Designing a minibinder against an XRE family regulator

The site on this XRE family transcriptional regulator from Rhodococcus hoagii posed a problem of mixed chemistry: across its helices, strands and loops, nonpolar side chains that favor burial lay beside charged ones that need water or a partner. The starting binder was a helical protein of 94 residues. All structures and binding changes here were computed, not measured.

Target: MAYAIRLRRDELEHHMAAAGMTQQKDLAAAMHMSEPAISRALNHGRFGEGFIAGLLGAFPSLAFEDFFEIVAEERRYTVRQAAQRLGAPEAWYTEQLIAGVLPGRMIRSQWWLTERDIAACVDRLANSSRS

Starting binder: SRLAEALREMAAIVKKRARTPTAKRVVAILEDGVRYVEENGIRAEEIEEDDSAVMELLRRLKVKDEEGEAPEYLRRLGLTEEDIEEVIRLLRAL

Co-folded model of the target and the binder:
Amino acid sequence: MAYAIRLRRDELEHHMAAAGMTQQKDLAAAMHMSEPAISRALNHGRFGEGFIAGLLGAFPSLAFEDFFEIVAEERRYTVRQAAQRLGAPEAWYTEQLIAGVLPGRMIRSQWWLTERDIAACVDRLANSSRS
Amino acid sequence: SRLAEALREMAAIVKKRARTPTAKRVVAILEDGVRYVEENGIRAEEIEEDDSAVMELLRRLKVKDEEGEAPEYLRRLGLTEEDIEEVIRLLRAL
Repeated sequence: MAYAIRLRRDELEHHMAAAGMTQQKDLAAAMHMSEPAISRALNHGRFGEGFIAGLLGAFPSLAFEDFFEIVAEERRYTVRQAAQRLGAPEAWYTEQLIAGVLPGRMIRSQWWLTERDIAACVDRLANSSRS
Repeated sequence: SRLAEALREMAAIVKKRARTPTAKRVVAILEDGVRYVEENGIRAEEIEEDDSAVMELLRRLKVKDEEGEAPEYLRRLGLTEEDIEEVIRLLRAL
């Protein structure tokens, strides 16, 4: 189990409206970020430190808790992270996921792997070495 | 966008022949990719750097095409030779 930061989109939209920002491009301008970066954050929950800092900077009277919450969620590994942990090529891992040979799922248009998924790959590689 | 259109056409081609779980997963990735590209304004020039599942698939297919392996891969998805030629044409246009 890991902790993640989630954007409170309704709260953000409320504060945007209060500041006269009716479109995502207005927010992008205020935060000095690209519109695609804003869209990824709002629509897919994909943001990093720069988005967090930029949002707090654009609304200096507000705090982290006004825009974000801490939630517990199952830790996500990227295909790269999983492949590195196993000493396997990333491209090989991706092909196994597409073929359904290894477990994984696509969330917010990205592959999402868990500890259990990686463990299943380890077990499969151990069995494969006996052949 | 031309990327979204190419993905939509590829998805339609593969979906028409999709019988195996692998082919159906490819269709799902392509269709999700259309929505992703349209929602985020992704351009074809970003294929090499975007970290989405559909871009990983496209990059993998591009490598297979460069290595001469794309026709066999696509044939395993159930595509006819005509379908394979069209998918490769779309892929090379990106």

Each round mutated the parent, the best binder so far, and was compared with it. Mutated positions always belong to the binder.

Round 1 combined Asn40→Asp, Asp51→Val and Ser52→Gln. Asn40 had no steady contact, Asp51 hydrogen-bonded to target Gln110, and Ser52 lay against target Ser109. Predicted affinity worsened. No reliable pose emerged; valine cannot make aspartate's hydrogen bond, but no mutation could be blamed individually.

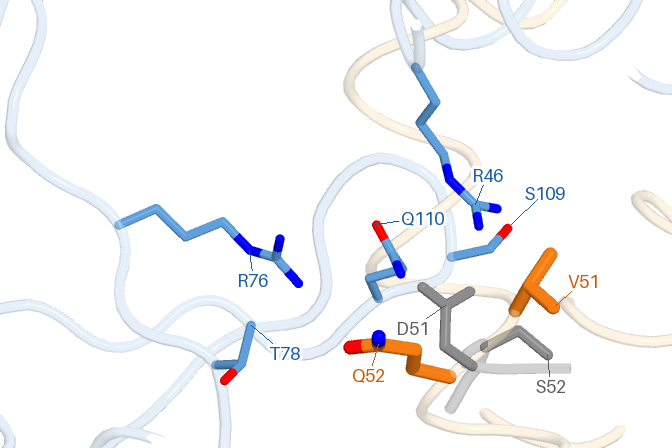
Ser52→Gln and Asp51→Val overlaid on the parent's pose near target Thr78, Ser109 and Gln110, with old side chains gray, new ones orange and target residues blue. Each close-up shows one of several predicted models, with close polar atoms joined by dashes; the description keeps to bonds found in a majority of the models.

Round 2 paired Arg25→Leu with Asn40→Tyr, the latter at a position without steady contact. Arg25 rested on target Ile98 and hydrogen-bonded to the target backbone at Ala99. The predicted effect was detrimental. The model could not place the binder with confidence, possibly because leucine offers that backbone no donor.

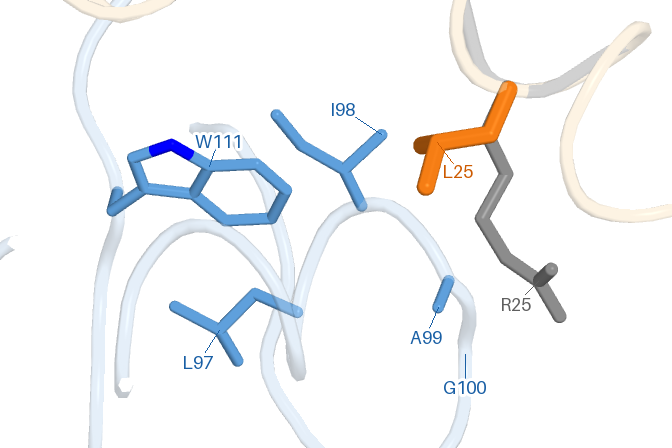
Arg25→Leu overlaid on the parent's pose near target Ile98 and Ala99.

Round 3 made Tyr36→Thr, replacing a helix 2 ring that leaned on target Ser109. According to the prediction, the variant bound worse than the parent. Its placement was uncertain; threonine may have been too short to cover the same surface.

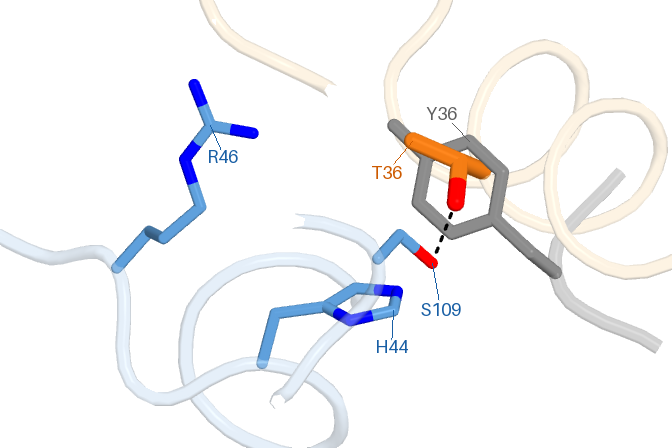
Tyr36→Thr near target His44, Arg46 and Ser109.

Round 4 tried Arg25→Gln, at the contact with target Ile98 and Ala99. The computed verdict was unfavorable. With no dependable pose, one could only infer that a shorter, neutral hydrogen-bond donor was a poor substitute for arginine.

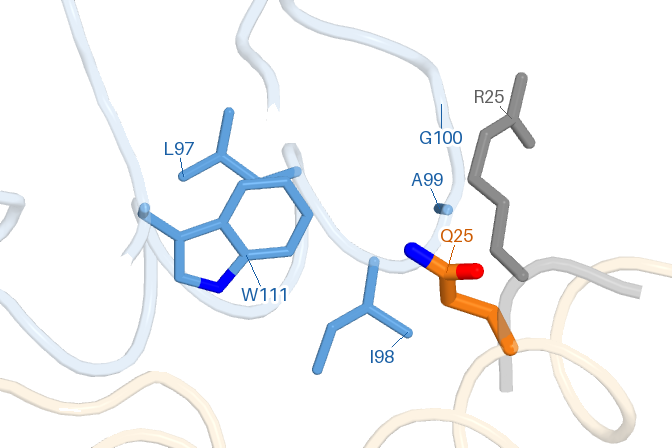
Arg25→Gln near target Ile98, Ala99 and Gly100.

Round 5 applied Arg25→Leu alone, at that same contact. The binder was expected to bind less tightly. Again the docking was unresolved, so this mutation could by itself account for round 2. Neither the polar nor the nonpolar replacement sufficed, suggesting a need for arginine's reach or charged tip.

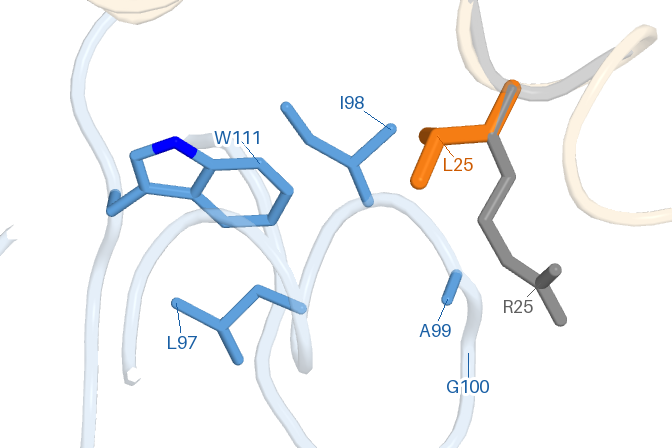
Arg25→Leu overlaid on the parent's pose beside target Leu97, Ile98 and Ala99.

Round 6 introduced Asp32→Tyr, Tyr36→Phe and Glu56→Tyr. Asp32 touched target Met106 and hydrogen-bonded to target Ser109, which Tyr36 also touched. Glu56 hydrogen-bonded to target Trp111 but sat near the like charge of target Glu90. Predicted binding was reduced. No credible complex formed; two new rings may have crowded the interface, though the mutations were not separated.

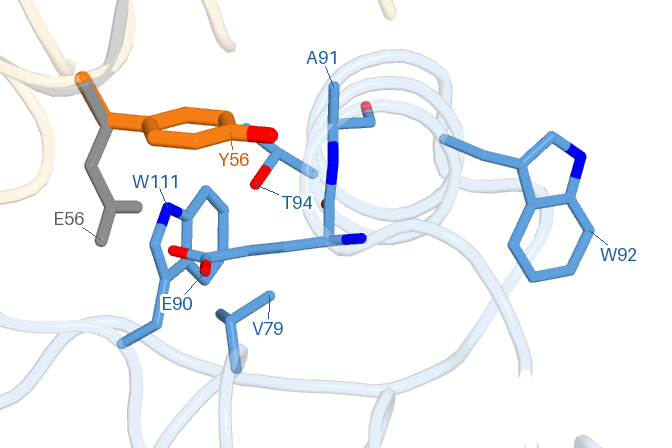
Glu56→Tyr overlaid on the parent's pose among target Val79, Glu90, Thr94 and Trp111.

Round 7 brought Glu56→Asn, at the acid facing target Glu90 and Trp111, and Ala70→Leu, which lay off the interface. Predicted affinity improved, and the variant became the parent. Asn56 hydrogen-bonded to target Glu90 and settled against target Val79 and Thr94. Binder Leu57 gained contact with target Ile98, and the backbone of binder Glu48 bonded to target Arg80. Turning a repulsion into a hydrogen bond was the likely benefit, although Leu70, still without steady contact, may have contributed.

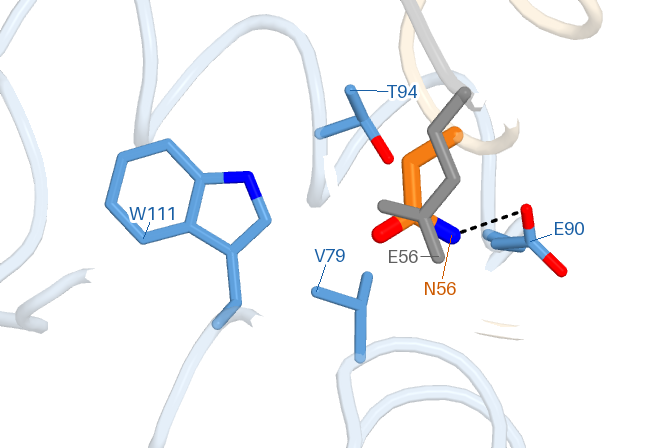
Glu56→Asn with target Val79, Glu90, Thr94 and Trp111.

Round 8 combined Val14→Ile, Glu46→Asp and Ser52→Gly. Only Ser52 reached the target, grazing its Ser109 and Gln110. The modelled effect was beneficial, and all three were carried forward. Contacts at these positions were essentially unchanged and did not explain the gain.

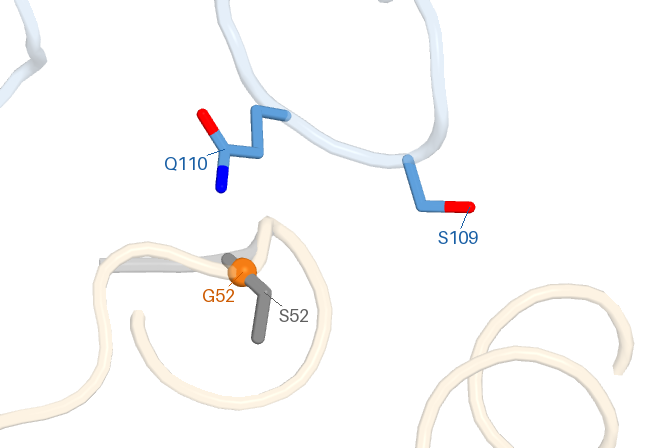
Ser52→Gly beside target Ser109 and Gln110.

Round 9 made Asp51→Glu and Asn56→Asp. Asp51 by then touched target Thr78 and formed a salt bridge with target Arg80; Asn56 contacted target Val79, Thr94 and Trp111 and bonded to target Glu90. The variant was predicted to bind worse than the parent. Glu51 merely brushed target Gln110, and the binder loop lost its bonds to target Arg80. Asp56 bonded to target Trp111 but restored a negative charge beside target Glu90. Either change could have been costly.

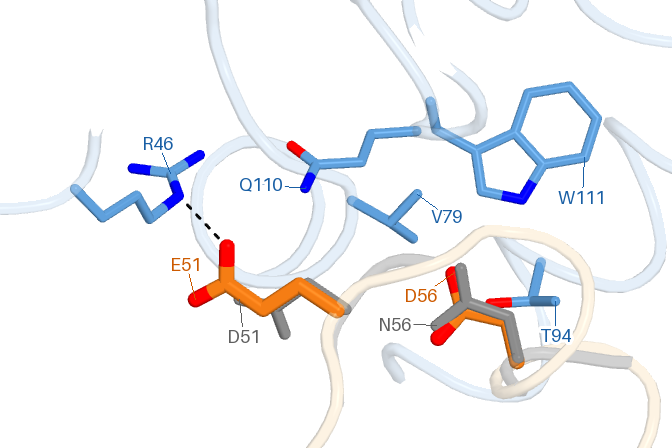
Asn56→Asp and Asp51→Glu near target Val79, Thr94, Gln110 and Trp111, with the parent overlaid on the new pose.

Round 10 tested Glu48→Ala, at a loop residue whose backbone hydrogen-bonded to target Arg80. The computed verdict was strongly unfavorable, and the pose became unreliable. Since alanine keeps that backbone, the contact alone did not explain the loss; loop shape or attraction to the arginine may have mattered.

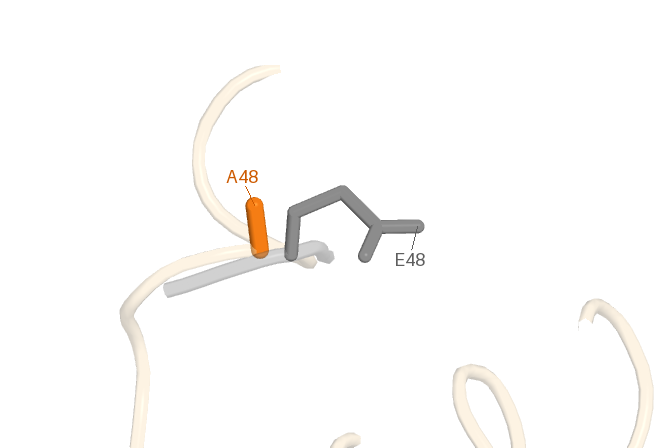
Glu48→Ala, with no target residue close enough to be drawn.

Round 11 made Tyr36→Gln, again at the ring against target Ser109. The binder was expected to bind far less tightly. It could not be docked convincingly. Glutamine is longer than threonine yet also fell short, which pointed to the value of tyrosine's broad, rigid face.

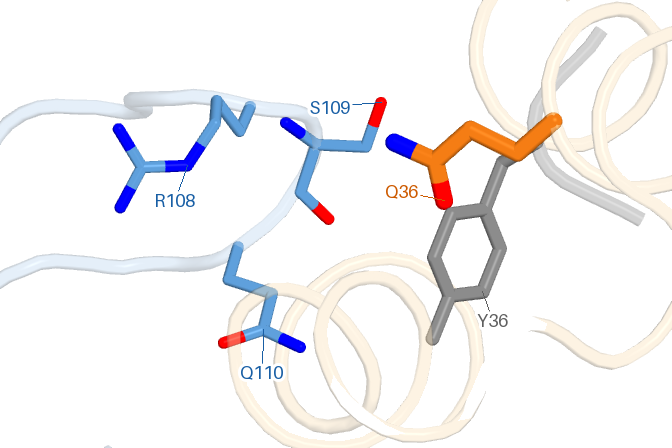
Tyr36→Gln overlaid on the parent's pose near target Arg108, Ser109 and Gln110.

Round 12 tried Leu57→Gln, where leucine in helix 3 pressed against target Ile98. Predicted binding was sharply reduced. No trustworthy pose remained, plausibly because an amide is costly to bury against a hydrocarbon side chain.

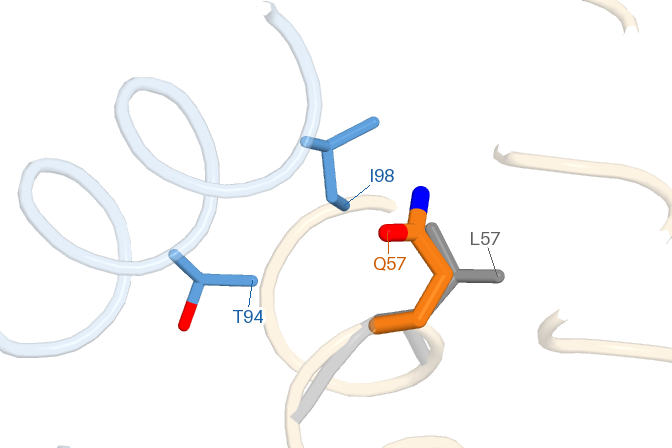
Leu57→Gln overlaid on the parent's pose beside target Thr94 and Ile98.

Round 13 paired Glu48→Asp, at the backbone bond to target Arg80, with Asn56→Gln, at the bond to target Glu90. Predicted affinity worsened. Asp48 made no steady contact, while Gln56 bonded to target Trp111 and gave up target Val79, Glu90 and Thr94. Binder Arg59 also lost a salt bridge to target Glu90. Side-chain length seemed to matter, though at which position remained open.

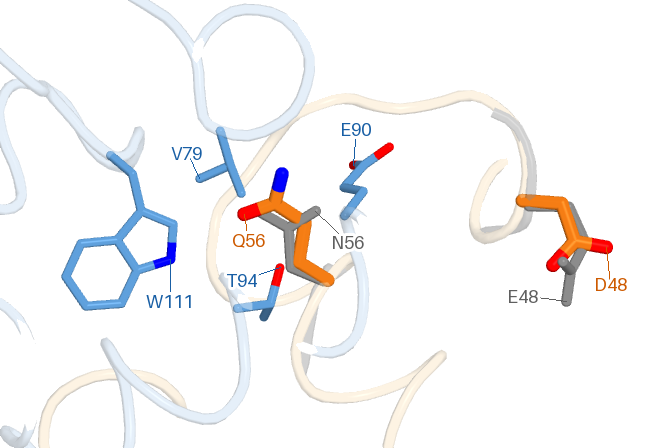
Asn56→Gln and Glu48→Asp, with target Val79, Glu90, Thr94 and Trp111 drawn and the parent overlaid on the new pose.

Round 14 combined Ala53→Arg, Asn56→His and Lys64→Arg. Ala53 nestled against target Met106 and Gln110 and shared a backbone hydrogen bond with target Ser109. Asn56 bonded to target Glu90, and Lys64 formed a salt bridge with target Glu95. The predicted effect was severely detrimental. The binder found no convincing position; arginine may have overfilled alanine's space, but the three effects could not be untangled.

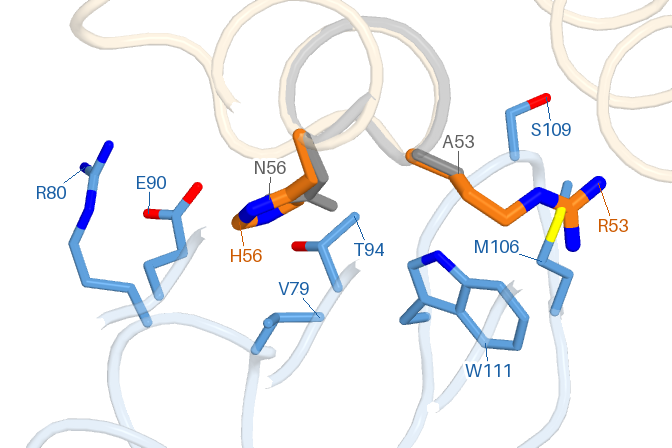
Ala53→Arg and Asn56→His overlaid on the parent's pose near target Glu90, Met106, Ser109 and Trp111.

Round 15 made Arg60→Met. Arg60 lay across target Ala91, Thr94 and Glu95, forming a salt bridge with the last. According to the prediction, the variant bound far better, and it became the parent. Met60 kept those three neighbors and added target Ile98. Binder Ala53 gained target Trp111 and binder Tyr73 reached target Glu95, while the loop lost two bonds to target Arg80. Flexible nonpolar packing apparently outweighed the salt bridge, perhaps because binder Lys64 already paired with target Glu95.

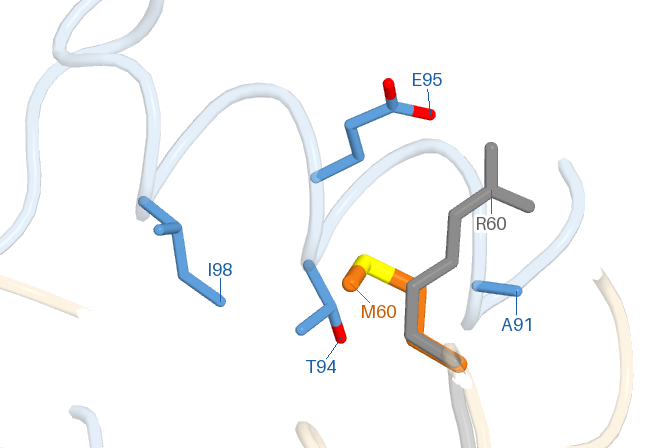
Arg60→Met against target Ala91, Thr94, Glu95 and Ile98.

Round 16 introduced Tyr36→Ser, Ala53→Thr and Met60→Ile. On the target, Tyr36 had covered Ser109, Ala53 had fitted among Met106, Gln110 and Trp111, and Met60 had spanned Ala91 to Ile98. The computed verdict was heavily unfavorable. Ser36 hardly reached target Ser109, and Ile60 lost target Ile98. Thr53 added a hydrogen bond to the backbone of target Ser109 and the loop regained its bonds to target Arg80, but these seemingly could not offset the lost packing.

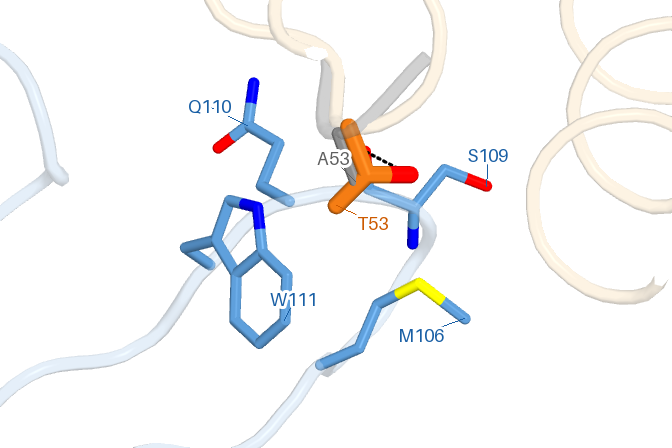
Ala53→Thr among target Met106, Ser109, Gln110 and Trp111.

The best design was that of round 15, carrying Val14→Ile, Glu46→Asp, Ser52→Gly, Glu56→Asn, Arg60→Met and Ala70→Leu. It had a confidently modelled interface and was predicted to bind far better than the start.

Final binder: SRLAEALREMAAIIKKRARTPTAKRVVAILEDGVRYVEENGIRAEDIEEDDGAVMNLLRMLKVKDEEGELPEYLRRLGLTEEDIEEVIRLLRAL

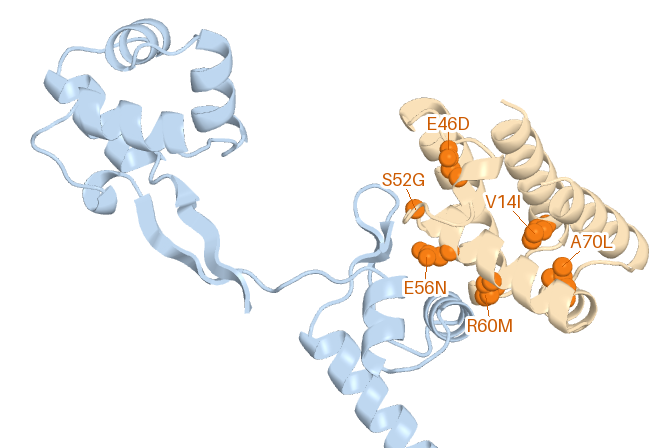
The final complex, target pale blue and binder pale orange, with side chains that differ from the start as orange spheres.

The predictions favored nonpolar cover for the target helix bearing Ala91, Thr94 and Ile98, with methionine at binder position 60 and leucine at 57. They also favored keeping binder Arg25 against target Ile98 and the neighboring backbone, binder Tyr36 over target Ser109, and Glu48 in the binder loop facing target Arg80. Each of those five preferences rested on a single-mutation comparison.

With support only from combined mutations, the predictions preferred a short neutral amide at binder position 56 to pair with target Glu90, and a small residue at 53 beside target Met106 and Trp111. Binder Asp32 and Lys64 supplied polar partners for target Ser109 and Glu95, though neither was tested alone. The changes to avoid were an acid at 56, a polar group at 57, smaller side chains at 25, 36 or 48 and, less certainly, bulk at 53 or a branched residue at 60 that falls short of target Ile98.